User: The target is a transposase from Streptosporangiaceae.

Target sequence: MVTWHGPDGIQIDAITLDQRAVLKITQQINGRTYTLGYCRHPREVAVYVDLADLVEVIPFPQGHRLASRPS

Starting minibinder sequence: SLNRYYVRRLIELIEALLDALEDGDEDAAEELMREIERLIDEYEARGPPDAEIDILKKIYGIFYEQAYLMRNAR

Co-folded model of the target and the binder:
Amino acid sequence: MVTWHGPDGIQIDAITLDQRAVLKITQQINGRTYTLGYCRHPREVAVYVDLADLVEVIPFPQGHRLASRPS
Amino acid sequence: SLNRYYVRRLIELIEALLDALEDGDEDAAEELMREIERLIDEYEARGPPDAEIDILKKIYGIFYEQAYLMRNAR
């Protein structure tokens, strides 16, 4: 699953809905999460947020670079 | 500017890819995937880093995996 954060509490999640990849757009306001919409086209996402402002959320997996602590 | 041309073209091609995937037109989807990848490679060889290009690459990767799964499901 791929996730992006934007300004003003905007979040975009790449999910599977009815066997189709879609982009779910939510906004967190005062601790509450509101679903703003579901998009497939990048042009539709641009209605909610400037694409250039999105920052990908990188998962926290175990790193492949274990040289500093091999055991 | 160079990035505006590539961003516009990538958006158009990704939309066409989505239409081909919805129609089950595997030949069209495959051709569109090749063109998208060619444009990305051209931009990365010539242009500066661009946040919009990076986002569009990631979105393309999501739909590429959908197309791959569709081929494997027959």

Expert: All structures and outcomes here are computed predictions, and none has been tested experimentally.

User: How does the binder substitution I59R fare?

Expert: It ranks worse than the starting design, which remains the parent sequence. I59, on the binder's helix 3, rests against target W4 and P42. With arginine there, the binder cannot be placed reliably on the target. A likely reason is the cost of burying a charge between two largely nonpolar rings.

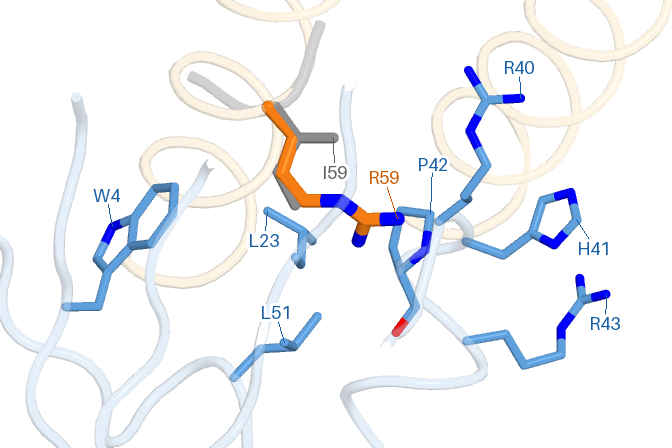
I59R is overlaid on the parent's pose near target W4 and P42, with the old side chain gray, the new one orange and target residues blue. Dashes in these pictures mark polar contacts in a single prediction; the discussion ignores those that don't recur across predictions.

User: What about I11R/Q66S?

Expert: This candidate scores below the parent sequence and is dropped. Binder I11, on helix 1, only grazes target P42 and R43, while Q66, on helix 3, hydrogen-bonds to the backbone of target A21. No dependable binding mode emerges for the variant. Arginine may repel R43, and serine may be too short to reach A21, but the effects cannot be separated.

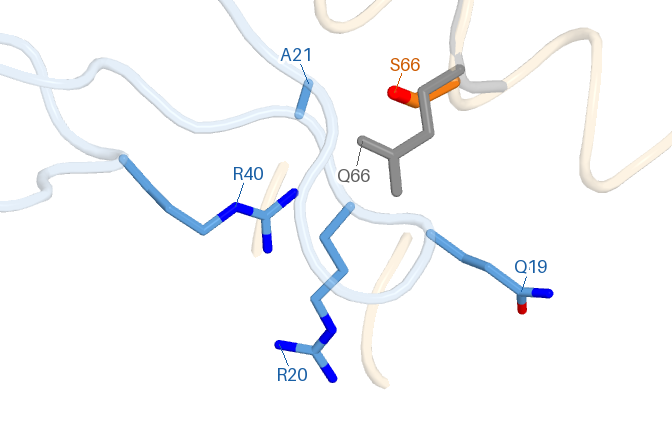
Q66S is overlaid on the parent's pose beside target R20, A21 and R40.

User: And I11A/K58F?

Expert: The pair is predicted to be deleterious, so the parent stays. Binder K58, on helix 3, lies against target V2 and W4 and forms a salt bridge with target E56. Phenylalanine cannot supply that charge, and alanine trims an already marginal contact at position 11. The variant's placement is uncertain, so blaming the missing charge is only an inference.

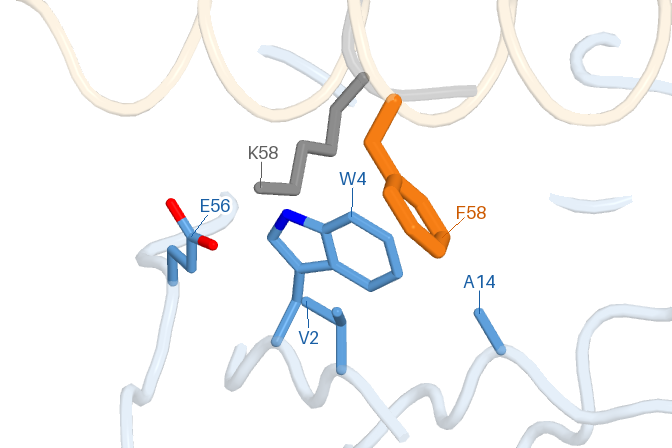
K58F is shown with target V2, W4, A14 and E56.

User: What does K58R/Q66E do?

Expert: Predicted binding is greatly improved, and this becomes the parent sequence. Binder R58 keeps lysine's contacts with target V2 and W4 and its bridge to E56. Binder E66 retains the backbone hydrogen bond to target A21, adds contact with target R20 and pairs with target R40, which gives up its bridge to binder E22. An acid plausibly suits this arginine-rich patch, though either substitution could contribute.

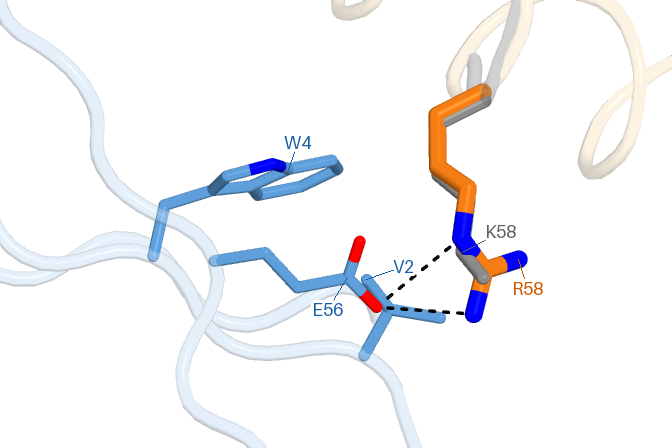
K58R is shown beside target V2, W4 and E56.

User: How does I55V/I59F compare?

Expert: It is a better predicted binder, and both substitutions are carried forward. Where binder I59 touches target W4 and P42, F59 also reaches L23, V45 and L51. One helical turn away, the smaller binder V55 leaves target W4, keeps L54 and picks up L51. The ring appears to fill a hydrophobic pocket more fully, perhaps with valine making room, but neither change is tested alone.

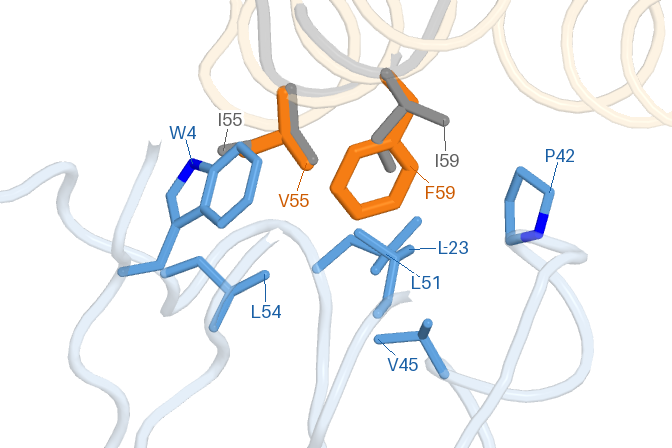
I55V/I59F is shown among target W4, L23, P42, V45, L51 and L54.

User: What happens with R58L?

Expert: It ranks far worse, so R58 stays. Leucine still touches target W4 and E56 but loses the salt bridge and the contact with target V2. Binder V55 also slips off target L51. This suggests that position 58 needs a long, positively charged side chain, which also fits the earlier result with phenylalanine.

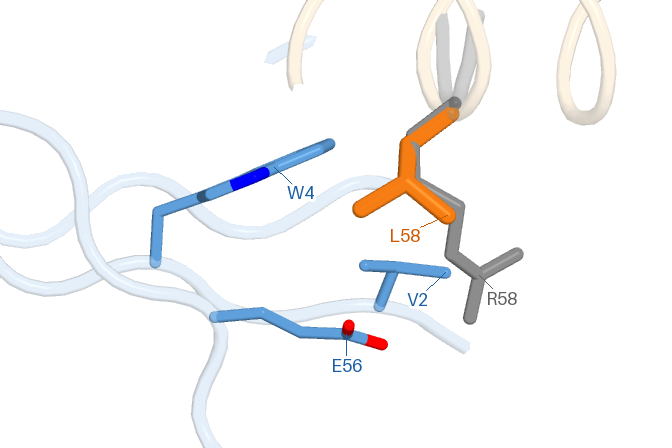
R58L is shown with target V2, W4 and E56.

User: And E66W?

Expert: Predicted binding is sharply reduced, and E66 is retained. Tryptophan lies against target R20 and A21, and the backbone hydrogen bond moves from A21 to target Q19. Position 66 loses its bridge to target R40, and although binder E22 regains that partner, binder L18, V55 and F59 each lose some packing. Aromatic bulk seems a poor replacement for the acid.

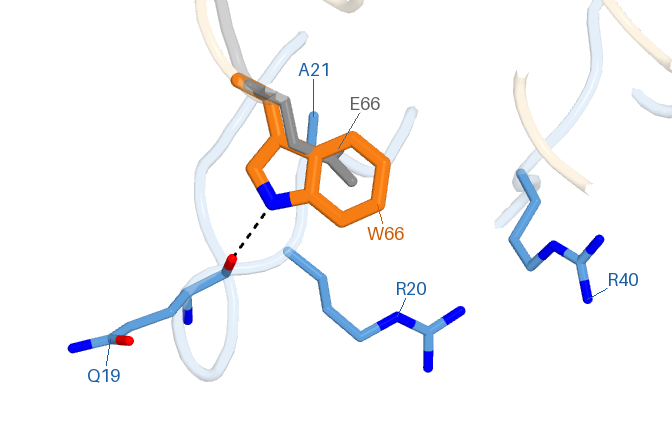
E66W is shown beside target Q19, R20, A21 and R40.

User: Where does E15L/F63L land?

Expert: It scores far below the parent sequence and is set aside. Binder E15, on helix 1, contacts target H41 and forms a salt bridge with R43, while binder F63, on helix 3, leans on target A21 and R40. The variant has no trustworthy docked arrangement. Losing the charge, the ring or both could be responsible.

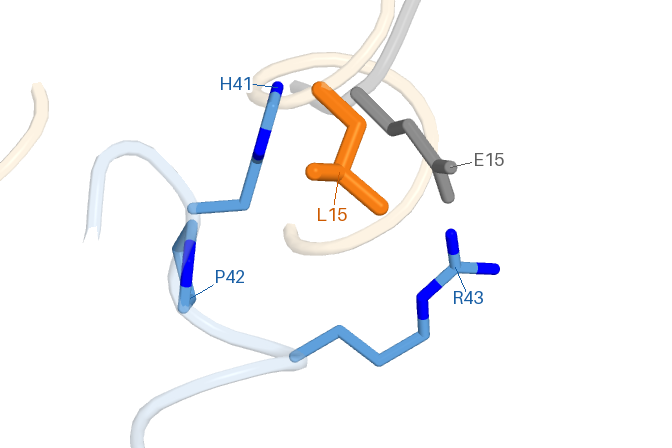
E15L is shown with target H41, P42 and R43.

User: What is the effect of L18N?

Expert: It is predicted to be strongly deleterious and is not kept. Binder L18, on helix 1, sits against target R40 and H41. Asparagine stays on R40 and hydrogen-bonds to its backbone but loses H41, while binder F59 loses target V45. The new bond probably does not repay the cost of stripping water from an amide and giving up nonpolar contact.

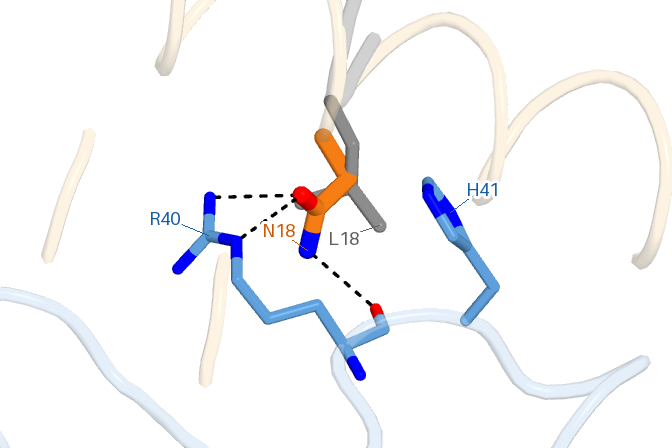
L18N is shown next to target R40 and H41.

User: How about I11Y/L56Y?

Expert: This is a much poorer predicted binder, so the parent stands. Binder Y11 adds target P42 to isoleucine's contact with R43. On helix 3, binder L56 rests on P42, whereas Y56 meets target L51 instead. Some contacts appear elsewhere, including a hydrogen bond from binder E15 to target H41, but binder V55 and F59 lose target L51 and V45, respectively. The bulky rings may unsettle the hydrophobic center.

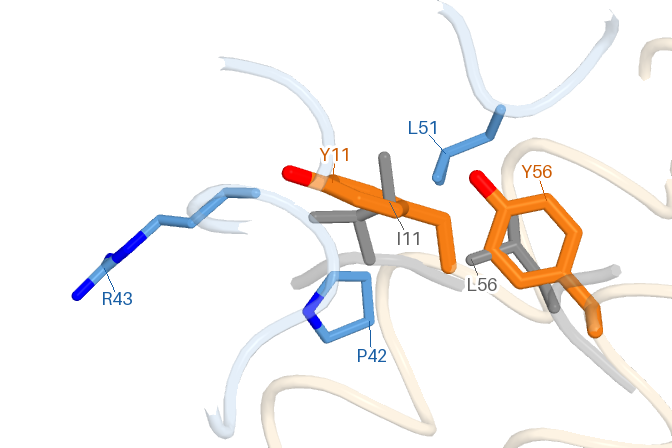
I11Y/L56Y is shown with target P42, R43 and L51.

User: What comes of I11T/E12D?

Expert: It ranks better and becomes the parent sequence. Binder T11 keeps isoleucine's contact with target R43, and D12 forms a salt bridge with that arginine, which E12 hardly engages. Binder E15 gains contact with target P42 and a hydrogen bond to the R43 backbone, and binder E22 again pairs with target R40. Together, the smaller side chains may let helix 1 settle more snugly.

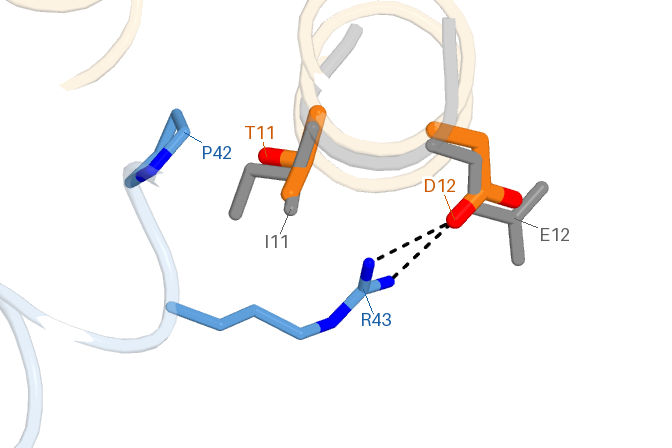
I11T/E12D is shown beside target P42 and R43.

User: And A51M/E52L, at the start of helix 3?

Expert: Predicted binding is greatly reduced, and neither is adopted. Binder A51 fits against target A52, whereas methionine only brushes the target's A52, L54 and V55. Binder L52 keeps glutamate's contacts with target L51 and A52 and removes a like-charge approach to target D50, yet binder V55 loses target L51. Methionine may be too large here, but the contacts do not readily explain so large a drop.

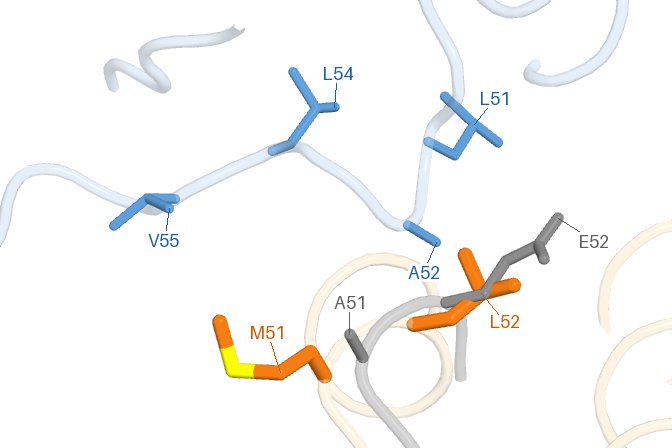
A51M/E52L is shown with target L51, A52, L54 and V55.

User: How does F63W/E66R perform?

Expert: It ranks far worse, leaving the parent in place. Binder W63 keeps phenylalanine's contact with target A21 but loses R40. Binder R66 lies along target Q19 and R20 and bonds to the Q19 backbone, giving up the A21 hydrogen bond and the R40 bridge. Binder E15 and F59 also shed packing. A positive charge among target arginines is probably unfavorable, though tryptophan may share the blame.

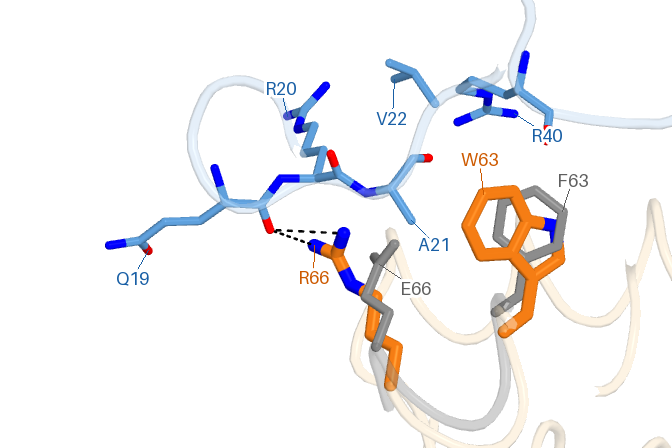
F63W/E66R is shown near target Q19, R20, A21 and R40.

User: What about E22D/F59M?

Expert: The pair is predicted to be roughly neutral, and the parent sequence is retained. On helix 1, binder D22 preserves glutamate's bridges to target R20 and R40. Binder M59 reaches target W4, L23, P42 and V45, missing only L51 of phenylalanine's partners. Binder E15 loses its P42 contact and its bond to the target R43 backbone. Conserving charge at one site and hydrophobicity at the other seems sufficient.

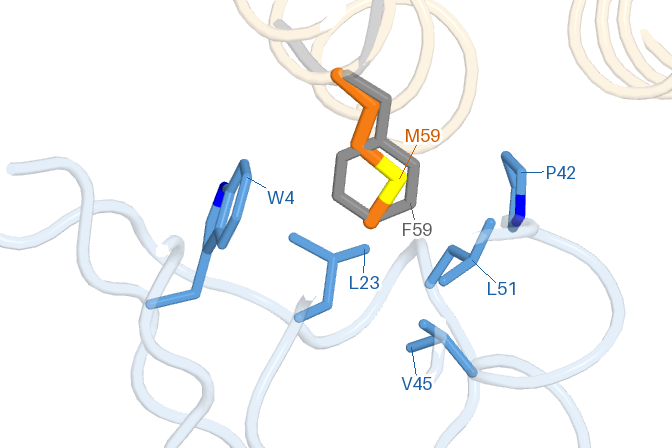
F59M is shown among target W4, L23, P42, V45 and L51.

User: What does D12L/L56Q give?

Expert: It gives a far poorer predicted binder, which is discarded. Binder L12 loses aspartate's salt bridge and scarcely reaches target R43. Binder Q56 merely skims target P42 and L51, where leucine sits against P42. Binder E15, F59 and F63 lose contacts too. Each substitution looks mismatched, with a nonpolar group facing a charge and a polar group facing a hydrophobic surface.

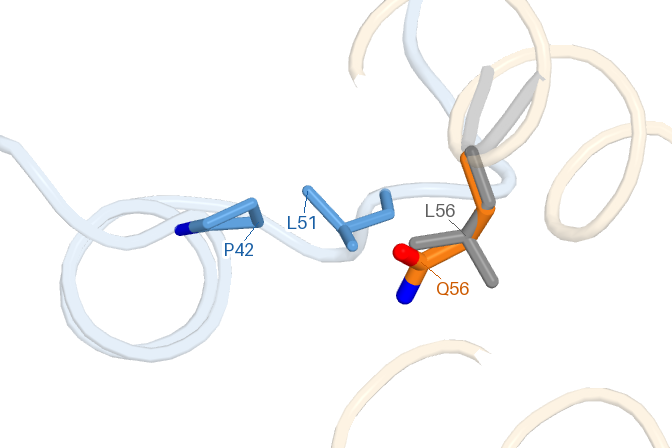
L56Q is shown beside target P42 and L51.

User: And E22R/E52M?

Expert: This candidate scores far below the parent and is not carried forward. Binder E22 bridges to target R20 and R40, but R22 finds no lasting partner, plausibly because those arginines repel it. Binder M52 keeps glutamate's contacts with target L51 and A52, while binder E15 and V55 lose some of theirs. Once again, removing the acid near target D50 does not rescue a paired change.

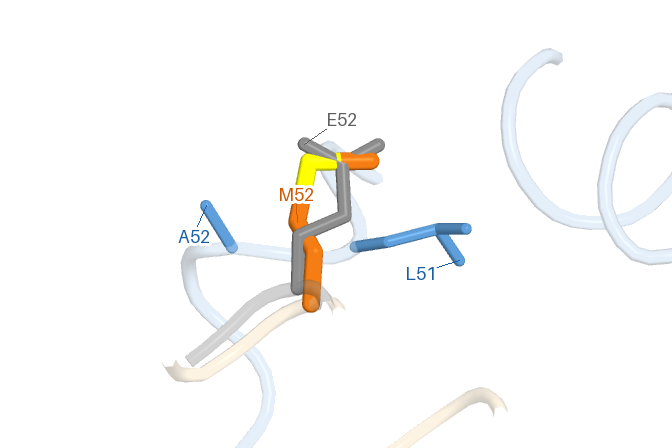
E52M is shown with target L51 and A52.

User: How does T11Y/F59D turn out?

Expert: It is predicted to be highly deleterious, so the parent holds. Binder T11 touches target R43 and F59 occupies the hydrophobic pocket, but the variant cannot be positioned with confidence. As with arginine at 59, burying a charge is the likely problem. Tyrosine at 11 may also contribute, having appeared in another poorly ranked pair.

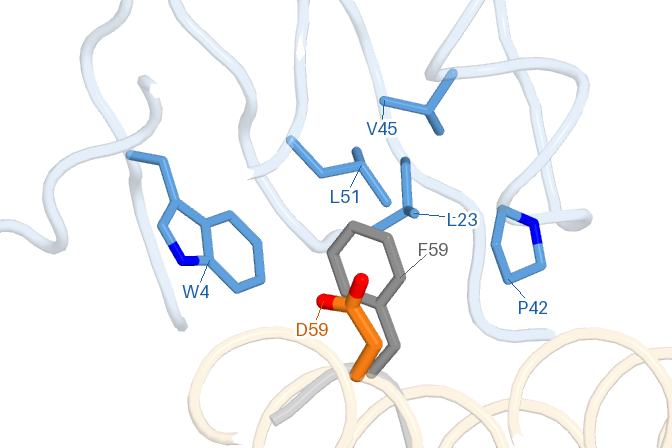
F59D is overlaid on the parent's pose among target W4, L23, P42, V45 and L51.

User: What happens with L18V?

Expert: Predicted binding is improved, making this the parent sequence. Valine keeps leucine's contacts with target R40 and H41. Binder D19 gains a hydrogen bond to H41 and binder E22 settles against target R20, although binder I62 loses target V2. Given the asparagine result, a compact nonpolar side chain seems to suit this site, perhaps by letting its neighbors approach.

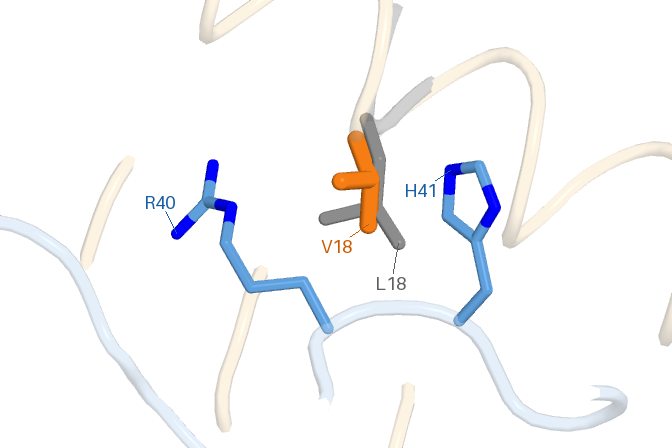
L18V is shown next to target R40 and H41.

User: Which design ranks best overall, and what does this target want from a binder?

Expert: The best carries I11T/E12D/L18V/I55V/K58R/I59F/Q66E. It ranks far better than the start, and its interface is predicted with confidence.

Final sequence: SLNRYYVRRLTDLIEALVDALEDGDEDAAEELMREIERLIDEYEARGPPDAEIDVLKRFYGIFYEEAYLMRNAR

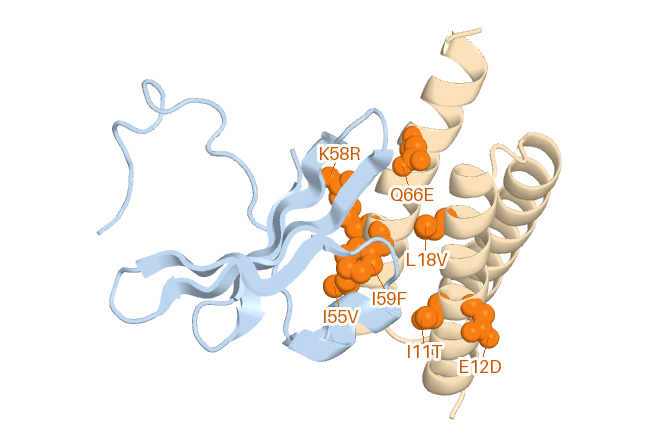
The final complex shows the target in pale blue and the binder in pale orange, with side chains that differ from the start as orange spheres.

The predictions favor a hydrophobic center on helix 3. Binder position 59 suits phenylalanine, or apparently methionine, in the pocket lined by target W4, L23, P42, V45 and L51, with binder V55, L56, I62 and F63 around it. On helix 1, they favor compact, nonpolar valine at 18.

Around that center, they favor complementary charges: a long cation at binder 58 for target E56, acids at binder 22 and 66 for the target's R20 and R40 patch, and acids at binder 12 and 15 for target R43.

They disfavor charge at 59, asparagine at 18, hydrophobic replacements at 58 and loss of the acid at 66. Judging only from paired substitutions, they also disfavor bulky residues at 11 and 51, arginine at 22, and the replacements tried for binder E15, E52, L56 and F63.